Side-chain changes in a nanobody against Immunity protein 22

The target is Immunity protein 22 of a polymorphic toxin system from Flavobacteriaceae, or possibly one domain of it.

Target sequence: MDELHLWVGIFSGTEEEFHQLFDLTSFYNSQEGEDFERCGFCKYLNKNSYDNDFIGHVYIENDLQKLLDGLPSDQLTKDVLKYCKNNKLTNPNAMLYYGDEWLDGDSLAKEFEGLKYIGTFDWE

Starting nanobody sequence: QLQLVESGGGLVQAGGSMRLSCAASRNIIDYYLGWHRQAPGKQRELVAKIIGERITYADSVKGRFTISRDNTKNTVYLQMNSLKVEDTAVYYCAARDKDNIDEYWGQGTQVTVSS

Modelled complex:
């Protein structure tokens, strides 16, 4: 399955705070049925966890090309760059992609921590 | 944990109908449910899925196939109408725990559509 969900935008915190949104340590240290603090991305998805093998999250200030070079293919970088230009998203500092065929993009809030959900893209 | 067993496959002529069943070993209410298929020499592809109250179909089957569930019988169905030769594949029932990433798959049932 080759669809990726993408978010891009301006995260107002530090680089460390951005990456902390995806930290699954509390989930991995909990036992079944035990209360634990879900990570920020998990709360956004309304899930206890996500598949850490299919996620990428990149924080880079003031360099859109370098930010988007973190995507898994050159064609995807071109497609997202085109989206950013067409939607006047000219100075994002954060990007996130996540591949999960069971994730229903239409049910997601359109904004996560300053990043706009821009839909699904083909893997390539 | 969760076991899924497909049944109802077989040989059918093009234009015909067939219903697949997927029996689950336990309550399915906490799972997202779906059907996938794999034709010879091709990658496995989504056919239909139920995520909460939302149902999604692959474009190739929309209008011809219907996914449904019966929570009292812990069973998922795929009604396939107007079958085409290109629908020939092994059909797999799949489930995803809606709170976690755990996935479960059946062993598959063969559907062969003859012209």
């Amino acid at each position: 399955m080759d669809e990726l969900h993408l978010w891009v935008g301006i995260f107002s915190g530090t680089e460390e705070e951005f990456h902390q949104l995806f930290d699954l340590t509390s989930f991995y240290n909990s036992q079944e049925g035990e209360d634990f603090e879900r990570c920020g991305f998990c709360k956004y998805l309304n899930k206890n966890s996500y598949d850490n093998d299919f996620i990428g999250h990149v924080y880079i200030e003031n360099d859109l090309q370098k930010l988007l070079d973190g995507l898994p293919s050159d064609q995807l970088t071109k497609d997202v760059l085109k989206y950013c230009k067409n939607n006047k998203l000219t100075n994002p500092n954060a990007m996130l992609y996540y591949g999960d065929e069971w994730l229903d993009g239409d049910s997601l809030a359109k904004e996560f921590e300053g990043l706009k959900y821009i839909g699904t893209f083909d893997w390539e | 944990q969760l076991q899924l067993v497909e049944s109802g496959g077989g040989l059918v002529q093009a234009g015909g109908s067939m219903r697949l069943s997927c029996a689950a070993s336990r309550n399915i209410i906490d799972y997202y449910l779906g059907w996938h298929r794999q034709a010879p020499g091709k990658q496995r592809e989504l056919v239909a899925k139920i995520i909460g109250e939302r149902i999604t179909y692959a474009d190739s089957v929309k209008g011809r196939f219907t996914i449904s569930r019966d929570n009292t019988k812990n069973t998922v169905y795929l009604q396939m109408n107007s079958l085409k030769v290109e629908d020939t594949a092994v059909y797999y029932c799949a489930a995803r725990d809606k709170d976690n990433i755990d996935e479960y798959w059946g062993q598959g049932t063969q559907v062969t559509v003859s012209s």

All structures and outcomes here are computed rather than measured, so read every effect on binding as a prediction.

Step 1 makes the change N100Y in the nanobody's CDR3 (numbering is sequential along each chain), and predicted affinity decreases. The asparagine only grazes target N48 and S49. With tyrosine, the binder cannot be placed reliably, perhaps because the ring is hard to accommodate there. The starting sequence remains the working design.

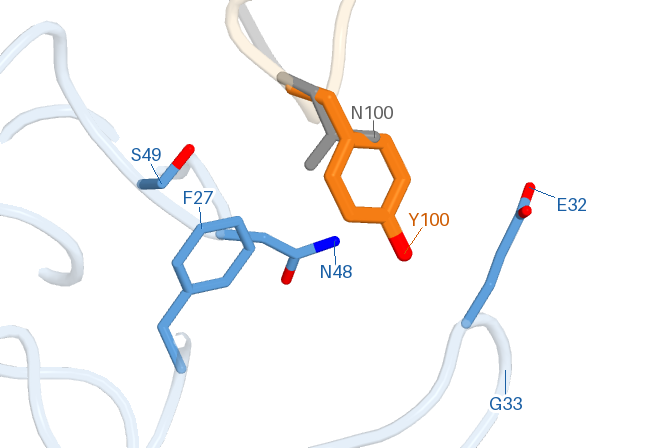
Binder change N100Y, with the old side chain gray, the new one orange, and target F27, E32, G33, N48 and S49 blue. The close-ups each come from a single predicted structure, whose polar contacts are dashed; the discussion ignores those that don't recur across predictions.

Step 2, E103D in CDR3, is predicted to impair binding and is dropped. The glutamate hydrogen-bonds to target W102, although it lies near the like charge of target E101. Aspartate gives no dependable model of the complex. Being one carbon shorter, it may keep the repulsion while falling short of the hydrogen bond.

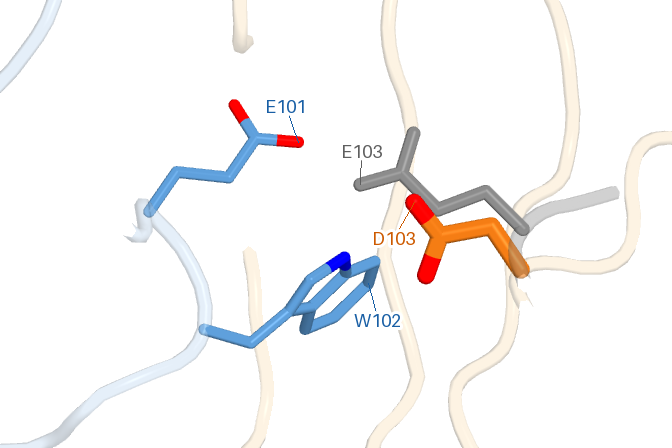
E103D beside target E101 and W102.

In step 3, E103F is far inferior by the score. Phenylalanine removes the negative charge but cannot accept the hydrogen bond from target W102, and the binding geometry is again uncertain. Both replacements suggest that glutamate's reach and polar tip matter together, and binder E103 stays.

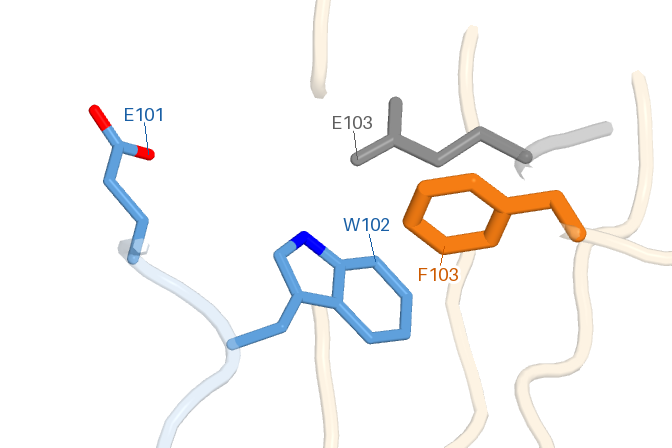
E103F beside target E101 and W102.

Step 4 combines R54K+D99W, and predicted affinity increases. In CDR2, arginine forms a salt bridge with target D104 and rests against target D106, whereas lysine bridges to both acids. In CDR3, position 99 keeps its backbone hydrogen bond to the backbone of target N48. The added salt bridge is a plausible contributor, but the two changes are not tested separately. Both enter the working design.

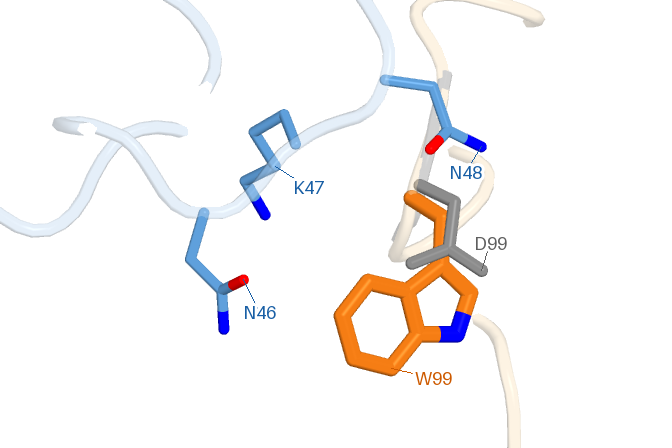
D99W with target N46, K47 and N48.

Step 5, I51Y+R96Y, is predicted to be strongly deleterious and is set aside. Binder I51 in CDR2 and R96 in CDR3 both lie against target W102, and the arginine also pairs with target D100. The variant has no reliable bound arrangement. Tyrosine cannot supply that salt bridge, and the new rings may crowd the tryptophan, so either change could be responsible.

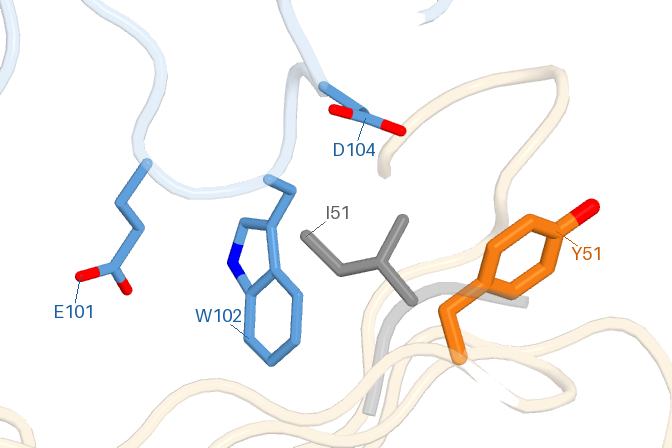
I51Y, laid onto the earlier design's pose, with target E101, W102 and D104.

With I51F alone in step 6, predicted affinity decreases sharply. The isoleucine's contact with target W102 gives way to a complex that cannot be modeled with confidence, even with binder R96 present. The space beside the tryptophan seems to suit a branched aliphatic group better than a large, rigid ring. The working design keeps isoleucine.

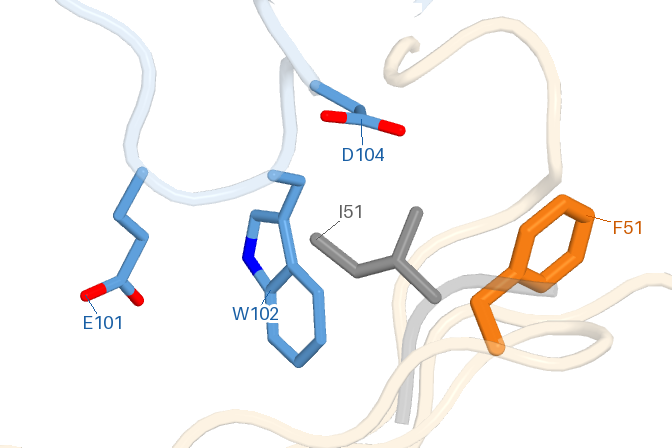
I51F, overlaid on the earlier design's pose, with target E101, W102 and D104.

Step 7 introduces G52D in CDR2 and is predicted to improve binding. Neither residue makes a consistent contact with the target, so the contacts do not explain the gain. Replacing a flexible glycine might steady the loop next to binder I51, but this is conjecture. The change is carried forward.

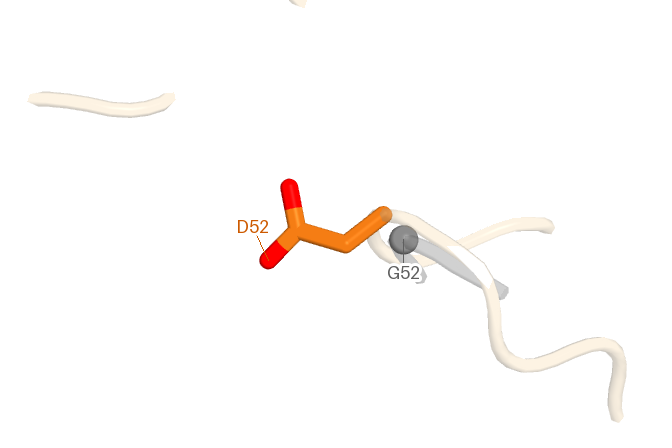
G52D, with no target residue close enough to be drawn.

Step 8, I101D in CDR3, is inferior by the score and is not kept. Both side chains sit against target Y50 and D51, but aspartate brings a negative charge close to the latter, which probably causes repulsion. Elsewhere, binder N100 gains contact with target F27, while binder Y32 loses a hydrogen bond to target K47.

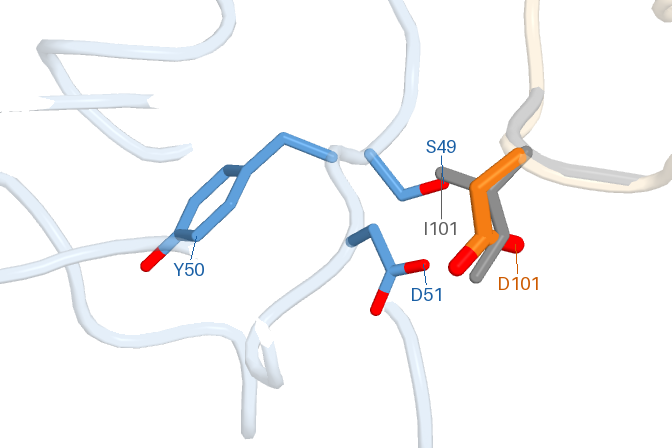
I101D against target S49, Y50 and D51.

In step 9, I51T+W99D is predicted to impair binding. Threonine still touches target W102, and position 99 retains its backbone bond to target N48. The smaller, more polar threonine may cover the target's ring less well, or the loss of binder W99 may matter. The pair cannot distinguish these explanations, and neither change is adopted.

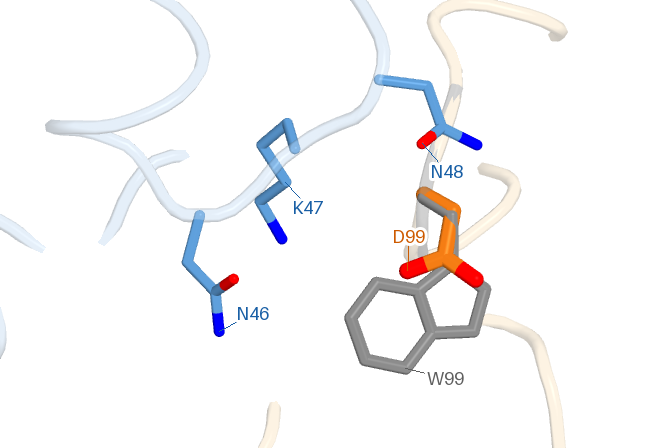
W99D with target N46, K47 and N48.

Step 10 tests R96L, and predicted affinity decreases greatly. Leucine preserves packing against target W102 but loses the salt bridge to target D100, and a new contact between binder N100 and target F27 does not compensate. This single change suggests that hydrophobic contact alone is insufficient here. Arginine, which offers both packing and charge, stays.

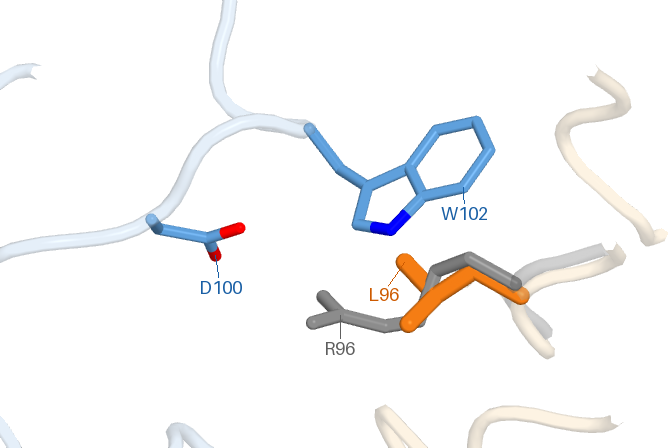
R96L with target D100 and W102.

Step 11, L33Q in CDR1, is predicted to be neutral. Leucine and glutamine each make only glancing contact with target W102, which may be why the difference in polarity matters so little. The working design retains leucine.

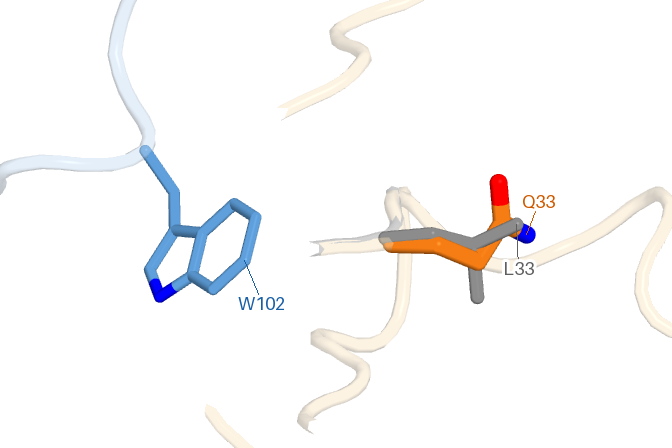
L33Q near target W102.

The pair L33M+I51T in step 12 is predicted to be deleterious and is discarded. Methionine, like leucine, only brushes target W102. Threonine maintains position 51's contact with that ring, and binder K49 now leans on it too. Since both variants containing I51T fare worse, threonine is the likelier cause, though it is never tested alone.

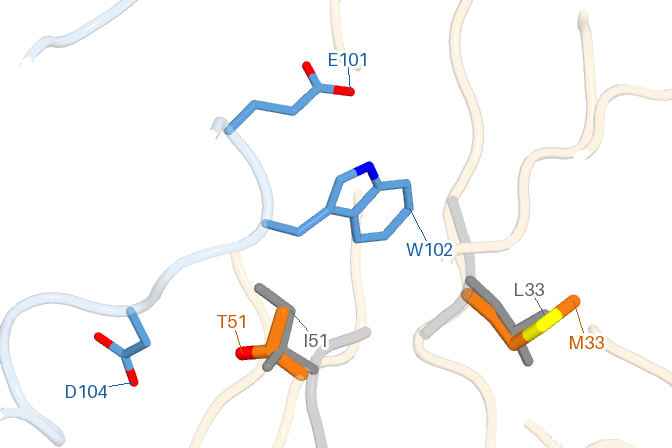
I51T and L33M with target E101, W102 and D104.

Step 13, N100D, leaves predicted affinity about the same. In the current working design, the asparagine hydrogen-bonds to target N48, whereas aspartate merely skims target F27, N48 and S49. That bond appears dispensable, and comparison with the earlier tyrosine suggests that size matters more than charge here. Asparagine is retained.

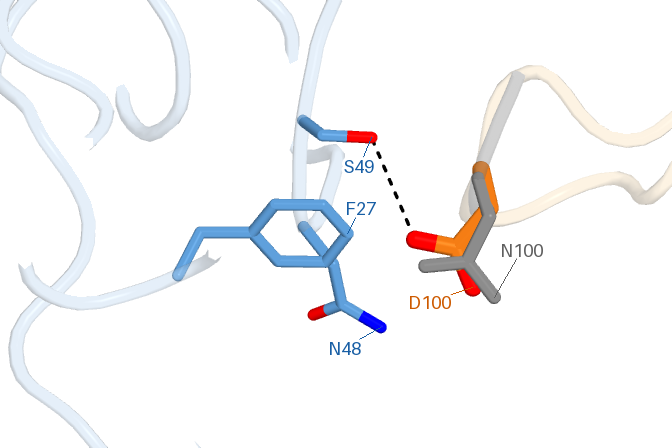
N100D near target F27, N48 and S49.

Step 14, K54H+I101H, is far inferior by the score. Histidine at binder position 54, shorter than lysine and mostly uncharged, loses the salt bridges to target D104 and D106 and hardly reaches the former. At binder position 101, histidine still meets target Y50 and D51 and adds a hydrogen bond to target S49. The lost charge pairs are a likely cost, but either change may contribute. Neither is kept.

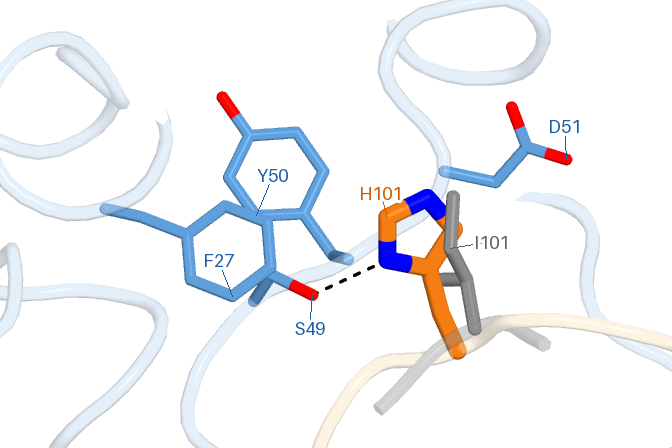
I101H with target F27, S49, Y50 and D51.

In step 15, I101P is predicted to be beneficial. Proline keeps the isoleucine's contacts with target Y50 and D51 and extends them to target S49. Its compact ring may fit this target loop more closely, and its restricted backbone may help hold CDR3 in shape. It joins the working design.

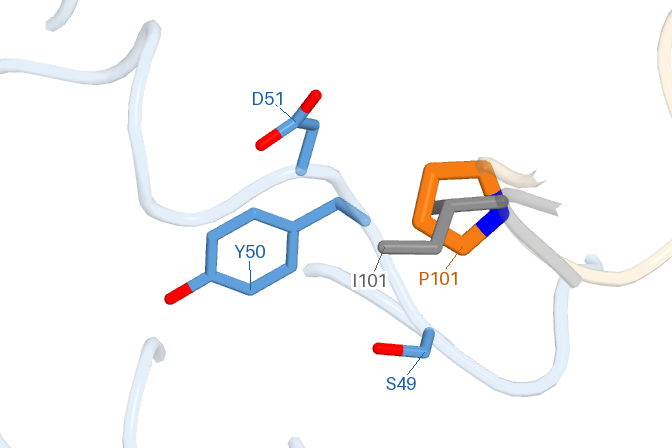
I101P against target S49, Y50 and D51.

Step 16, P101L, is predicted to impair binding severely. Leucine touches target Y50 and D51 but gives up the packing against target S49. Together with the isoleucine comparison, this suggests that proline's shape or rigidity counts for more than hydrophobic bulk. Proline remains.

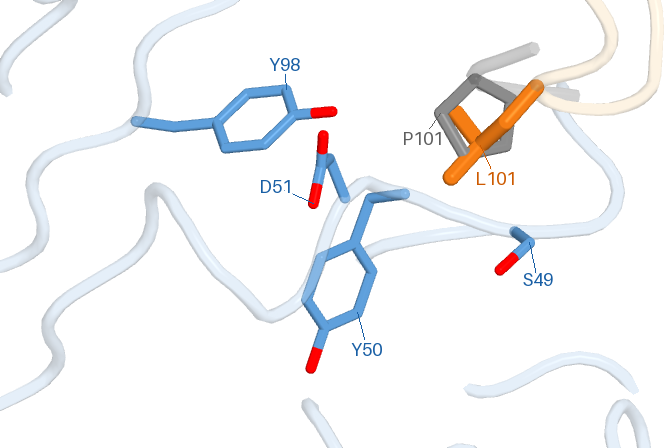
P101L with target S49, Y50, D51 and Y98.

Step 17 places G34N in CDR1, and predicted affinity decreases steeply. Glycine has only marginal contact with target W102, while asparagine presses against it. However, the binder shifts on the target, and binder A94 loses its own contact with that ring. Glycine probably leaves room that the tryptophan needs, and it is retained.

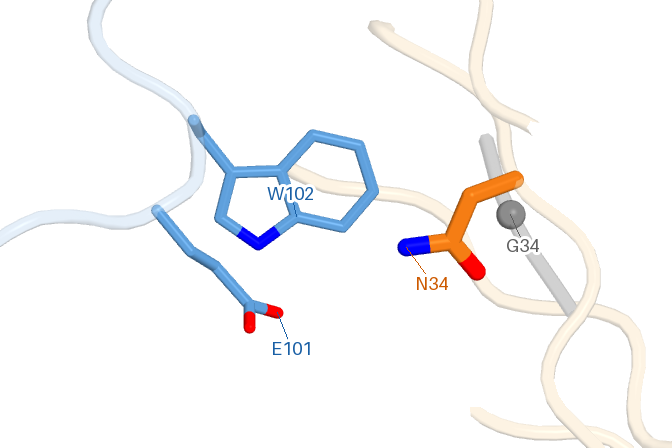
G34N beside target E101 and W102.

The best design overall carries G52D+R54K+D99W+I101P. It is far superior to the starting nanobody by the computed score, and its interface is modeled with confidence.

Final sequence: QLQLVESGGGLVQAGGSMRLSCAASRNIIDYYLGWHRQAPGKQRELVAKIIDEKITYADSVKGRFTISRDNTKNTVYLQMNSLKVEDTAVYYCAARDKWNPDEYWGQGTQVTVSS

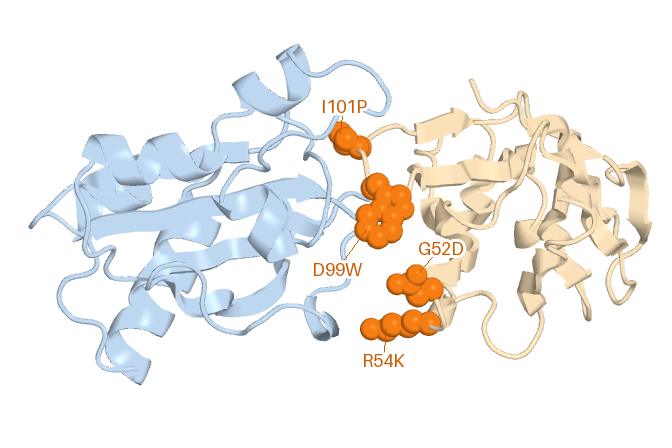
The whole final complex, with the target pale blue, the binder pale orange, and side chains that differ from the start as orange spheres.

The predictions favor a binder that surrounds target W102 without crowding it. Binder Y32, K49, I51, A94, R96 and E103 all pack against this ring. Isoleucine is preferred at binder position 51, glycine at 34, and a hydrogen-bonding glutamate at 103, despite the like charge nearby.

Around that center, the models favor positive or hydrogen-bonding partners for the target's acidic residues. Binder R96 pairs with target D100, and binder K54 with target D104 and D106. Binder H36 hydrogen-bonds to target E101, and binder K49 to its backbone, though neither is varied here.

Along the target loop from N46 to D51, the predictions favor backbone hydrogen bonds and a close fit. Binder Y32 and the backbone of K98 bond to target K47. Binder W99 pairs its backbone with that of target N48 and rests on target N46, while a compact proline at binder position 101 covers target S49, Y50 and D51. Aspartate is favored at binder position 52 without an evident contact, and positions 33 and 100 tolerate the similarly sized replacements tested alone.

On the binder, the predictions argue against aromatic rings at 51, 100 and 103, a shortened acid at 103, added bulk at 34, aspartate or leucine at 101, and loss of the positive charge at 96 and probably at 54.